Target, a META domain-containing protein from Dokdonia sp. Hel1_53: MGPRFAGYFTITQLGDKTLMTNRPTFNIDNQLRRIQGFAGCNTYNAAFTEGGGKLEIVAPLATKKACADGMDIEQKFTEALPKVNAFTIEKNILILFDKERNVLLKAKPTDI

Starting nanobody: EVQLVESGGGLVQAGGSLRLSCVASGITFSSEFMAWYRQPPGNERDWVATILDDRTQYADSVKGRFTVSRDNAKNTLYLQMNSLEPEDTATYYCWDFGRKIWGQGTLVTVSS

Co-folded model of the target and the binder:
């Protein structure tokens, strides 16, 4: 049995791209079954279900502001969420996978 | 001190209606995510509804029967509950995702 989907993470890799700015975050509350965070420009909230390393992210809501930076990152992040099928957390690195086990993103614990 | 205070709970027969209120004090309502959760006797808290501005989402078990709304001028979140069923019996809580605070809860009992 693997770890629960929980914790505070900052995305460092989205697809093949390493992110240095406007990095999305996952603030994951397993009791509430909710994810909240920064998506690149806007903040968002989404529901999830998980079990045995499987993960589904559904029903995202996000604020609707426009930003000079980060809109492209947000678009790619938002497009990745419905593709999520599984996760791992090993040595505090979060990795999300699609149903073919391709890596969608990697994230590290959020700095204080 | 920041507080959320729920009210409007009570005893109602199946098929009836109630309107719950959650009033914020010591804070101003933001445009951020607010939610209703409920805790049936002897069970975990379950998500009921989320609101961001005029956009809403509902758990499948309450869709079409419950409506979440907010009045920022009164600093109040509402949950209109129609066509109540015994399975809706629970303590209802409001939740502020931004500030990560709960209200004290208000008990709803639906008799058959």
């Amino acid at each position: 049995m693997g770890p629960r989907f929980a914790g505070y993470f900052t995305i460092t890799q989205l697809g093949d791209k390493t992110l240095m700015t406007n990095r999305p975050t996952f603030n994951i509350d397993n009791q509430l079954r909710r994810i909240q965070g920064f998506a690149g420009c806007n903040t968002y909230n989404a529901a999830f279900t998980e079990g045995g390393g499987k993960l589904e992210i559904v029903a995202p809501l996000a604020t609707k502001k426009a930003c000079a930076d980060g809109m492209d990152i947000e678009q790619k992040f938002t497009e990745a969420l419905p593709k999520v099928n599984a996760f791992t957390i090993e040595k505090n690195i979060l990795i999300l996978f699609d149903k073919e086990r391709n890596v969608l993103l990697k994230a590290k614990p959020t700095d204080i | 001190e920041v507080q959320l205070v729920e009210s409007g709970g009570g005893l109602v027969q199946a098929g009836g209606s109630l309107r719950l209120s959650c009033v914020a004090s010591g804070i101003t309502f933001s445009s951020e995510f607010m939610a209703w959760y409920r805790q049936p006797p002897g069970n975990e808290r379950d998500w009921v509804a989320t609101i961001l501005d005029d956009r809403t989402q509902y758990a499948d078990s309450v869709k079409g029967r419950f409506t979440v709304s907010r009045d920022n001028a009164k600093n109040t979140l509402y949950l209109q509950m129609n066509s109540l069923e015994p399975e809706d019996t629970a303590t209802y809580y409001c939740w502020d995702f931004g500030r990560k605070i709960w209200g004290q809860g208000t008990l709803v009992t639906v008799s058959s």

The site spans the target's strand residues Asp29, Arg34, Gln36, Thr43, Tyr44 and Asn45, plus Leu32, Ala59 and Leu61 through Lys64 in loops. Numbering runs sequentially along each chain, and every swap is in the binder.

All structures and effects here are computed predictions, not measurements. The starting nanobody has no reliable placement on the target.

## Candidate 1

Q: Do S30L in CDR1 and Q57D in CDR2 reduce predicted binding?

A: Yes, they reduce it. Neither version has a dependable pose, so contacts cannot explain why.

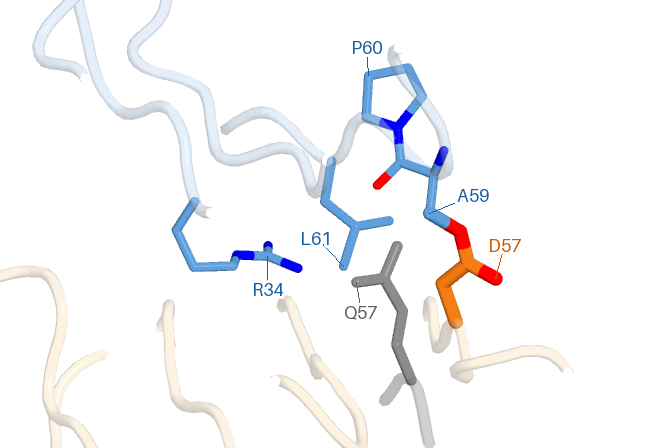
Q57D with target Arg34, Ala59 and Leu61; close-ups show old side chains in gray, new ones in orange and target residues in blue. The close-ups each come from a single predicted structure, whose polar contacts are dashed; the description keeps to bonds found in a majority of the models.

## Candidate 2

Q: Is predicted binding increased, decreased or unchanged by F97S in CDR3?

A: Decreased. A small hydroxyl side chain replaces an aromatic ring, but the pose remains too uncertain to say what is lost.

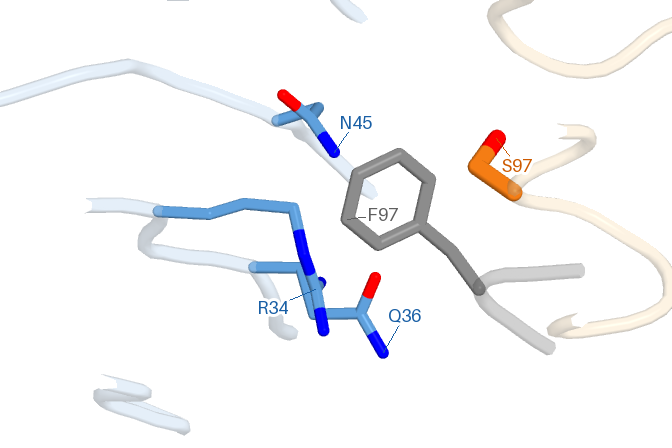
F97S with target Arg34, Gln36 and Asn45.

## Candidate 3

Q: Are T56S and Q57T in CDR2 predicted to harm or help the complex?

A: They help greatly, and a definite pose emerges. Binder Thr57 rests against target Ala59 and Leu61, while Ser56 only grazes Leu61. Short, branched threonine may suit this nonpolar patch better than glutamine, though the swaps are not tested separately. This becomes the best design so far.

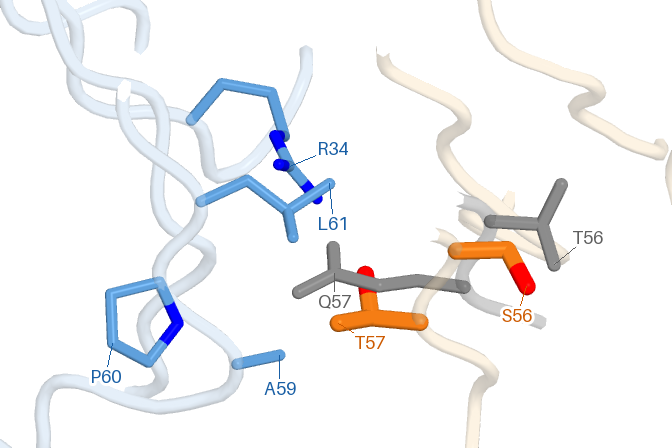
Q57T and T56S with target Arg34, Ala59 and Leu61.

## Candidate 4

Q: Is the binder improved by T50I in CDR2 and K100R in CDR3?

A: It appears not; predicted binding stays about level. Binder Ile50 keeps threonine's contact with target Leu61 but trades its hydrogen bond to Arg34 for packing. Binder Arg100 forms a salt bridge with target Asp29, where lysine had no steady partner, while Tyr37 and Trp47 lose target Arg34. Gains and losses may cancel, and neither swap is kept.

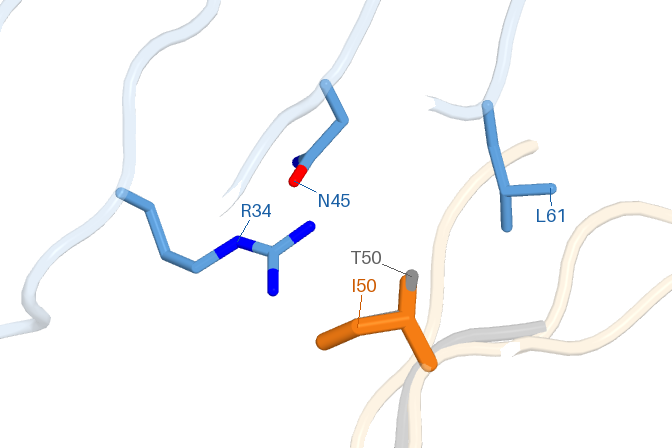
T50I with target Arg34, Asn45 and Leu61.

## Candidate 5

Q: Do R55K and T57I in CDR2 weaken predicted binding?

A: Yes, sharply, and the pose becomes unreliable. Binder Arg55 had hydrogen-bonded to the backbone of target Ala62 and lain against Lys64 despite their like charges. Lysine may not reproduce that bond, or isoleucine may crowd target Ala59 and Leu61.

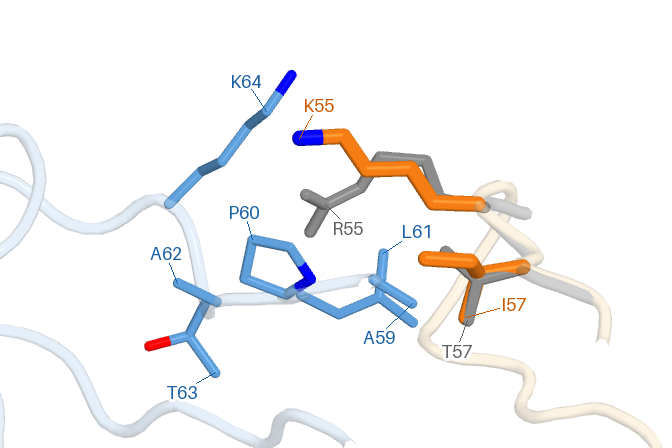
T57I and R55K, laid onto the earlier pose, with target Ala59 through Lys64.

## Candidate 6

Q: Do F33M in CDR1 and W95V in CDR3 raise predicted binding, lower it or leave it unchanged?

A: They lower it greatly, leaving no clear pose. Binder Phe33 had nestled against target Tyr44, Asn45 and Leu61, and Trp95 against target Leu32. Both replacements are nonpolar but lack the broad ring faces these contacts may need.

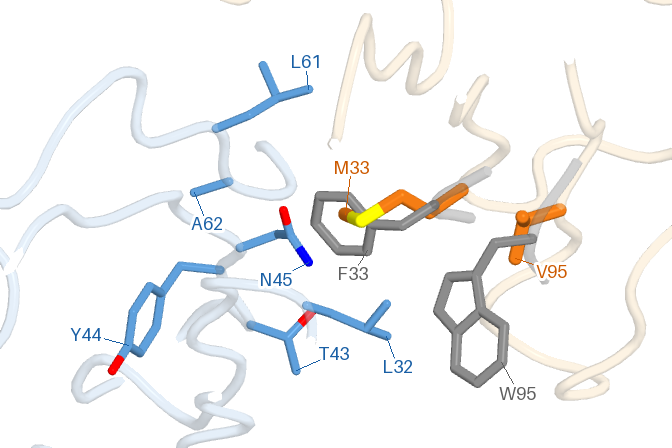
F33M and W95V with target Leu32, Tyr44, Asn45 and Leu61.

## Candidate 7

Q: Are T50Y and L52W in CDR2 harmful or helpful in the model?

A: Very harmful; the placement turns uncertain. Binder Thr50 had hydrogen-bonded to target Arg34, and Leu52 had fitted against target Leu61, Ala62 and Thr63. There may be too little room for large rings here.

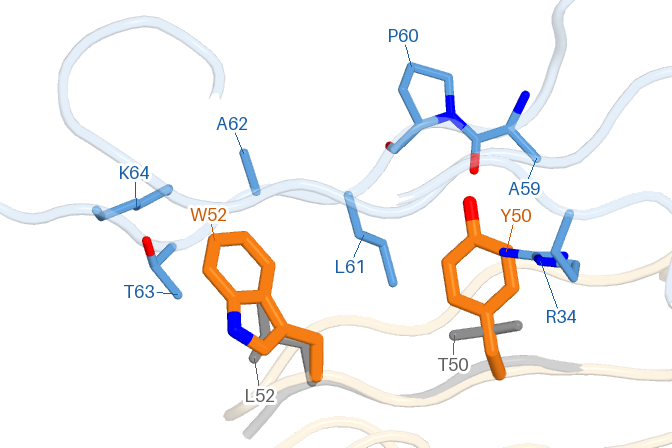
T50Y and L52W, laid onto the earlier pose, with target Arg34 and Leu61 through Thr63.

## Candidate 8

Q: Do E32R in CDR1 and I51D in CDR2 make a better binder?

A: It appears not; predicted binding falls steeply and the pose is lost. Binder Glu32 only brushed target Thr43, and Ile51 only brushed target Leu61, which explains little. Position 51 usually faces a nanobody's core, so a charge there might unsettle CDR2.

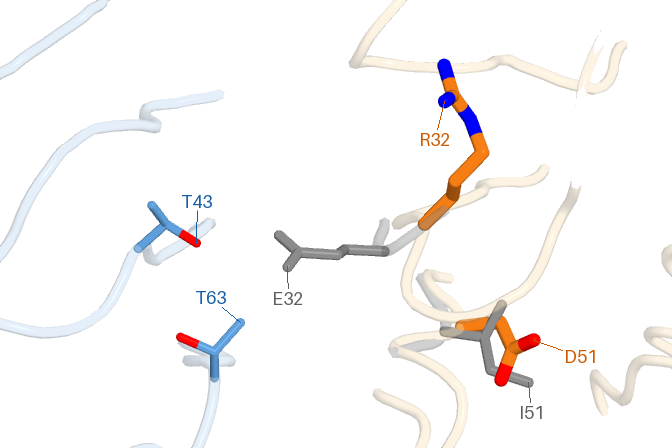
E32R and I51D, laid onto the earlier pose, with target Thr43 and Thr63.

## Candidate 9

Q: Does F33Q in CDR1 reduce predicted binding?

A: Yes, severely, with no trustworthy pose remaining. This lone swap shows that binder Phe33 matters: a flexible, polar amide probably cannot replace its ring against target Tyr44, Asn45 and Leu61.

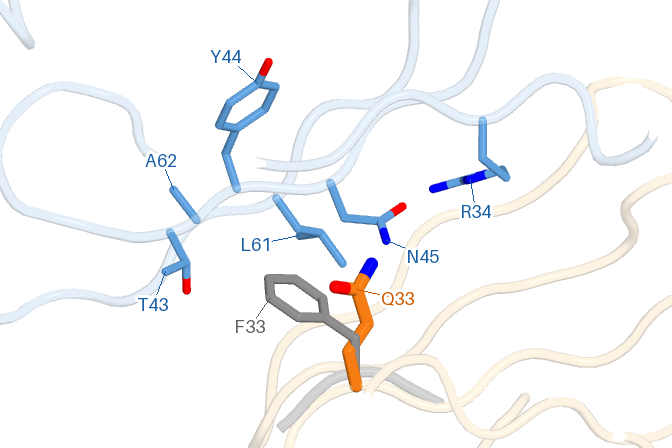
F33Q, laid onto the earlier pose, with target Tyr44, Asn45 and Leu61.

## Candidate 10

Q: Is predicted binding higher, lower or unchanged with S56M and T57W in CDR2?

A: Much lower, and the binder no longer settles into place. Both swaps add bulk beside target Leu61, and tryptophan may overfill the spot where binder Thr57 also met target Ala59.

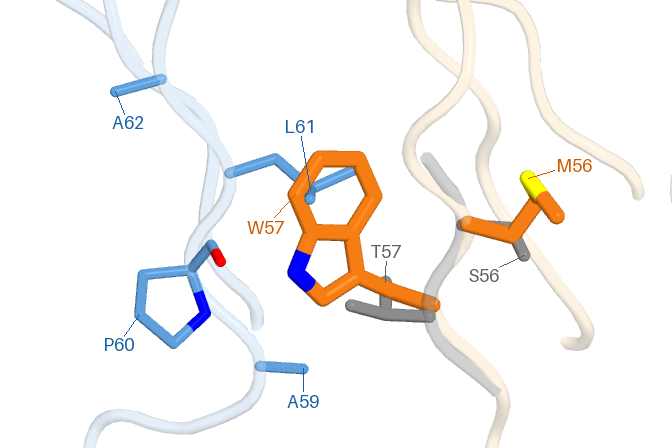
T57W and S56M, laid onto the earlier pose, with target Ala59 through Ala62.

## Candidate 11

Q: Are F29I in CDR1 and D53E in CDR2 expected to harm or help?

A: They help. Neither position touches the target consistently before or after, so contacts do not explain the gain. Both swaps enter the best design so far.

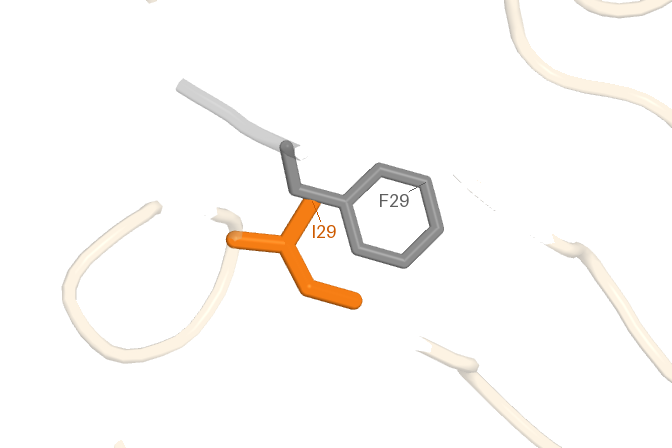
F29I, with no target residue close enough to draw.

## Candidate 12

Q: Is the binder improved by L52V in CDR2?

A: It appears so; predicted binding rises, and the swap is kept. Binder Leu52 had been touching target Ala62 and Thr63, whereas Val52 meets Leu61. Binder Phe33 and Glu53 now reach target Thr63, and Glu53 hydrogen-bonds to the backbone of target Lys64. The shorter side chain may let its neighbours approach, although binder Tyr37 loses target Leu32 and Arg34, and Trp47 loses target Ala47.

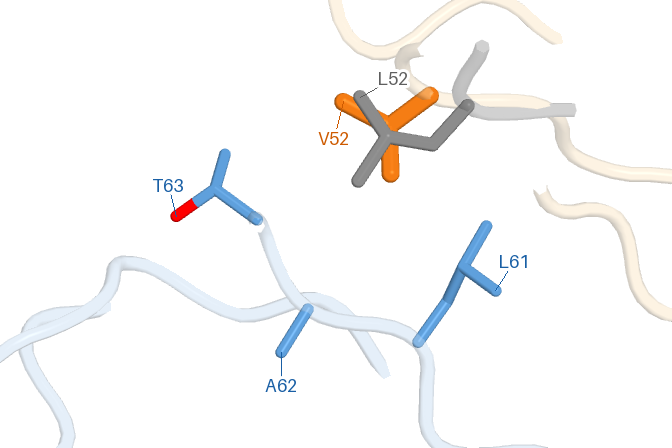
L52V with target Leu61, Ala62 and Thr63.

## Candidate 13

Q: Do V52F and T57S in CDR2 weaken predicted binding?

A: Yes, greatly, and no stable placement is found. Phenylalanine may crowd the spot where binder Val52 met target Leu61, while serine lacks the methyl group Thr57 could offer target Ala59 and Leu61. Either could be responsible.

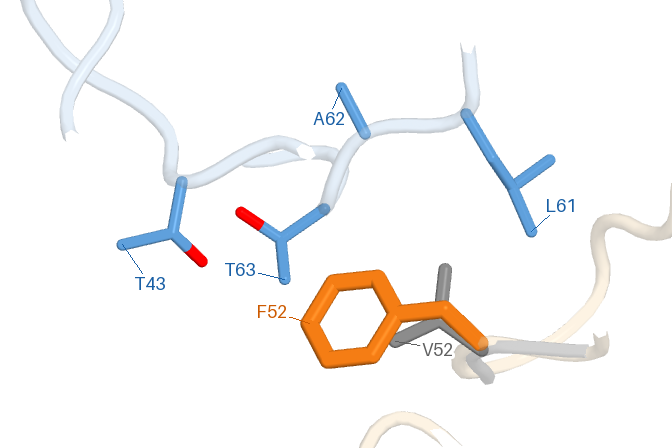
V52F, laid onto the earlier pose, with target Thr43 and Leu61 through Thr63.

## Candidate 14

Q: Does F33A in CDR1 increase predicted binding, decrease it or leave it unchanged?

A: It decreases it drastically, and the pose dissolves. Binder Phe33 had spanned target Thr43 through Asn45 and Leu61 through Thr63. Alanine presumably leaves a gap between that strand and loop.

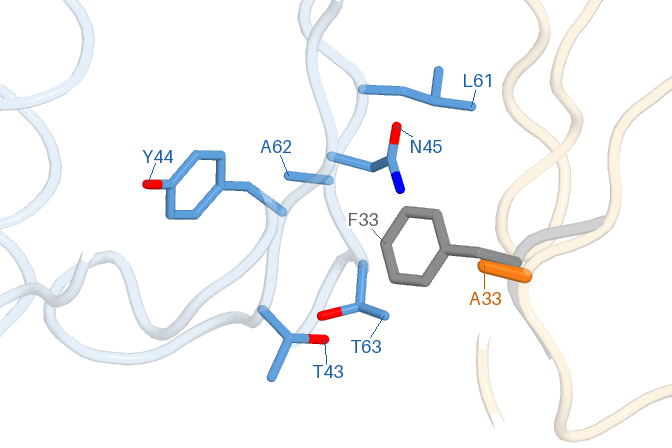
F33A, laid onto the earlier pose, with target Thr43 through Asn45 and Leu61 through Thr63.

## Candidate 15

Q: Are T50I in CDR2 and F97Y in CDR3 predicted to be harmful or helpful?

A: Very harmful, although a pose survives. Binder Ile50 again gives up the hydrogen bond to target Arg34. Tyr97 keeps phenylalanine's contacts with target Arg34 and Gln36 but loses Asn45. Binder Tyr37 and Trp47 regain target Leu32 and Ala47, respectively, without rescuing the result. T50I was tolerated in another pairing, so suspicion leans toward F97Y.

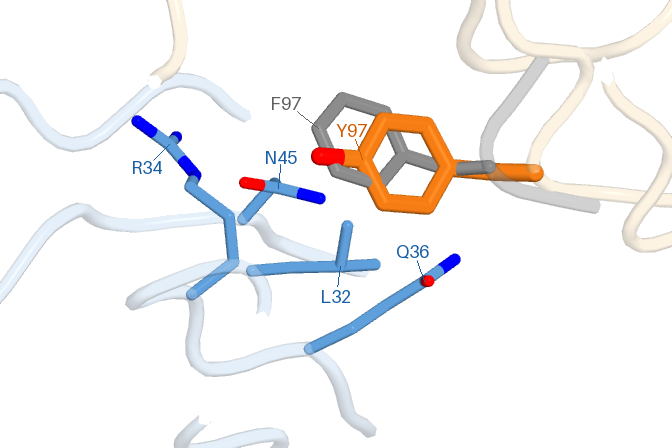
F97Y with target Arg34, Gln36 and Asn45.

## Candidate 16

Q: Do F33Y in CDR1 and W95F in CDR3 make a better binder?

A: It appears so; predicted binding strengthens. Binder Tyr33 retains ring contacts with target Thr43 through Asn45 and Leu61, and adds hydrogen bonds to Thr43's side chain and the backbones of Thr43, Tyr44 and Thr63. Binder Phe95 covers target Leu32 as tryptophan did, though Tyr37 loses that contact, and Lys100 gains a salt bridge to target Asp29. The new hydroxyl is a plausible cause but is not isolated. Both swaps are kept.

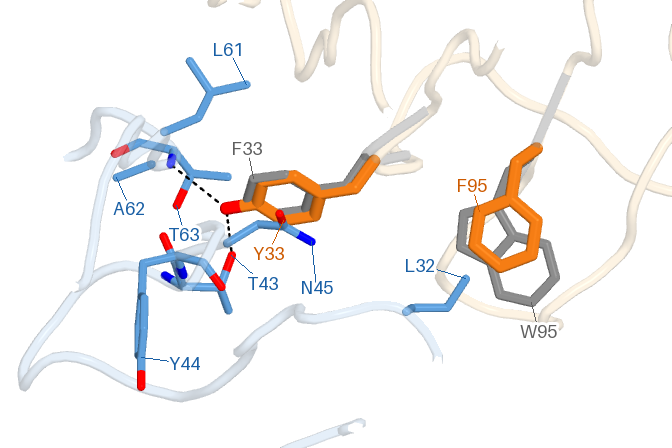
F33Y and W95F with target Leu32, Thr43 through Asn45, Leu61 and Thr63.

## Candidate 17

Q: Do R55T in CDR2 and F97Y in CDR3 reduce predicted binding?

A: Yes, by a large margin. Binder Thr55 touches target Leu61 and hydrogen-bonds to Lys64, but lacks arginine's bond to the Ala62 backbone and its contact with Thr63. Binder Tyr97 gains a hydrogen bond to target Arg34 yet again loses Asn45. New hydrogen bonds apparently do not repay these losses.

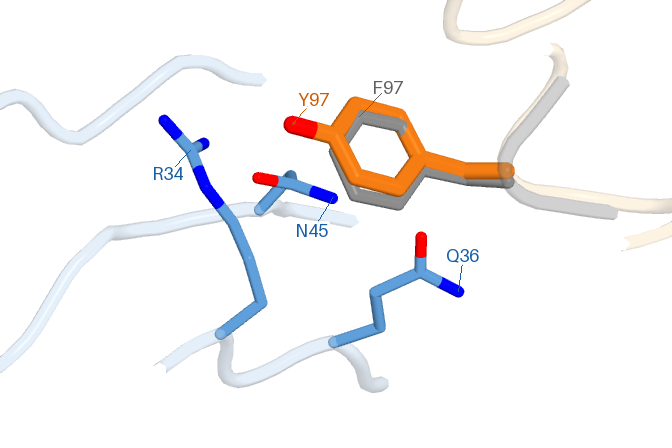
F97Y with target Arg34, Gln36 and Asn45.

## What the target wants

The best design overall is candidate 16, carrying F29I, F33Y, L52V, D53E, T56S, Q57T and W95F, with a confidently modelled interface and far better predicted binding than the start.

Final nanobody: EVQLVESGGGLVQAGGSLRLSCVASGITISSEYMAWYRQPPGNERDWVATIVEDRSTYADSVKGRFTVSRDNAKNTLYLQMNSLEPEDTATYYCFDFGRKIWGQGTLVTVSS

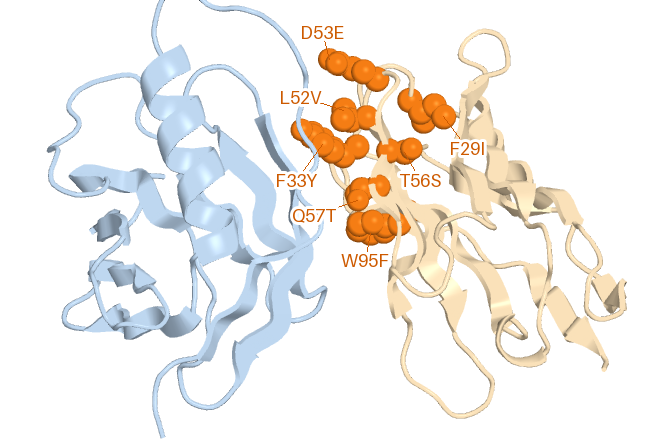
The final complex, with the target pale blue, the binder pale orange and side chains that differ from the start as orange spheres.

The predictions favor an aromatic ring at binder position 33, between the target's Thr43–Asn45 strand and Leu61 loop, with tyrosine adding hydrogen bonds. Around target Leu61 they favor compact binder side chains: Val52, Thr57 and Thr50, which also bonds to target Arg34. The longer Glu53 and Arg55 reach that loop's backbone.

Elsewhere, binder Phe97 lies across target Arg34, Gln36 and Asn45, and framework Trp47 meets target Arg34 and Ala59. Binder Phe95 and Trp102 cover target Leu32, while Lys100 pairs with target Asp29.

The predictions most clearly disfavor removing the ring at binder position 33, and serine at 97 also fares poorly. On evidence from paired swaps only, they argue against bulky residues at 50, 52, 56 or 57, replacing Arg55, a charge at 51, valine at 95 and tyrosine at 97.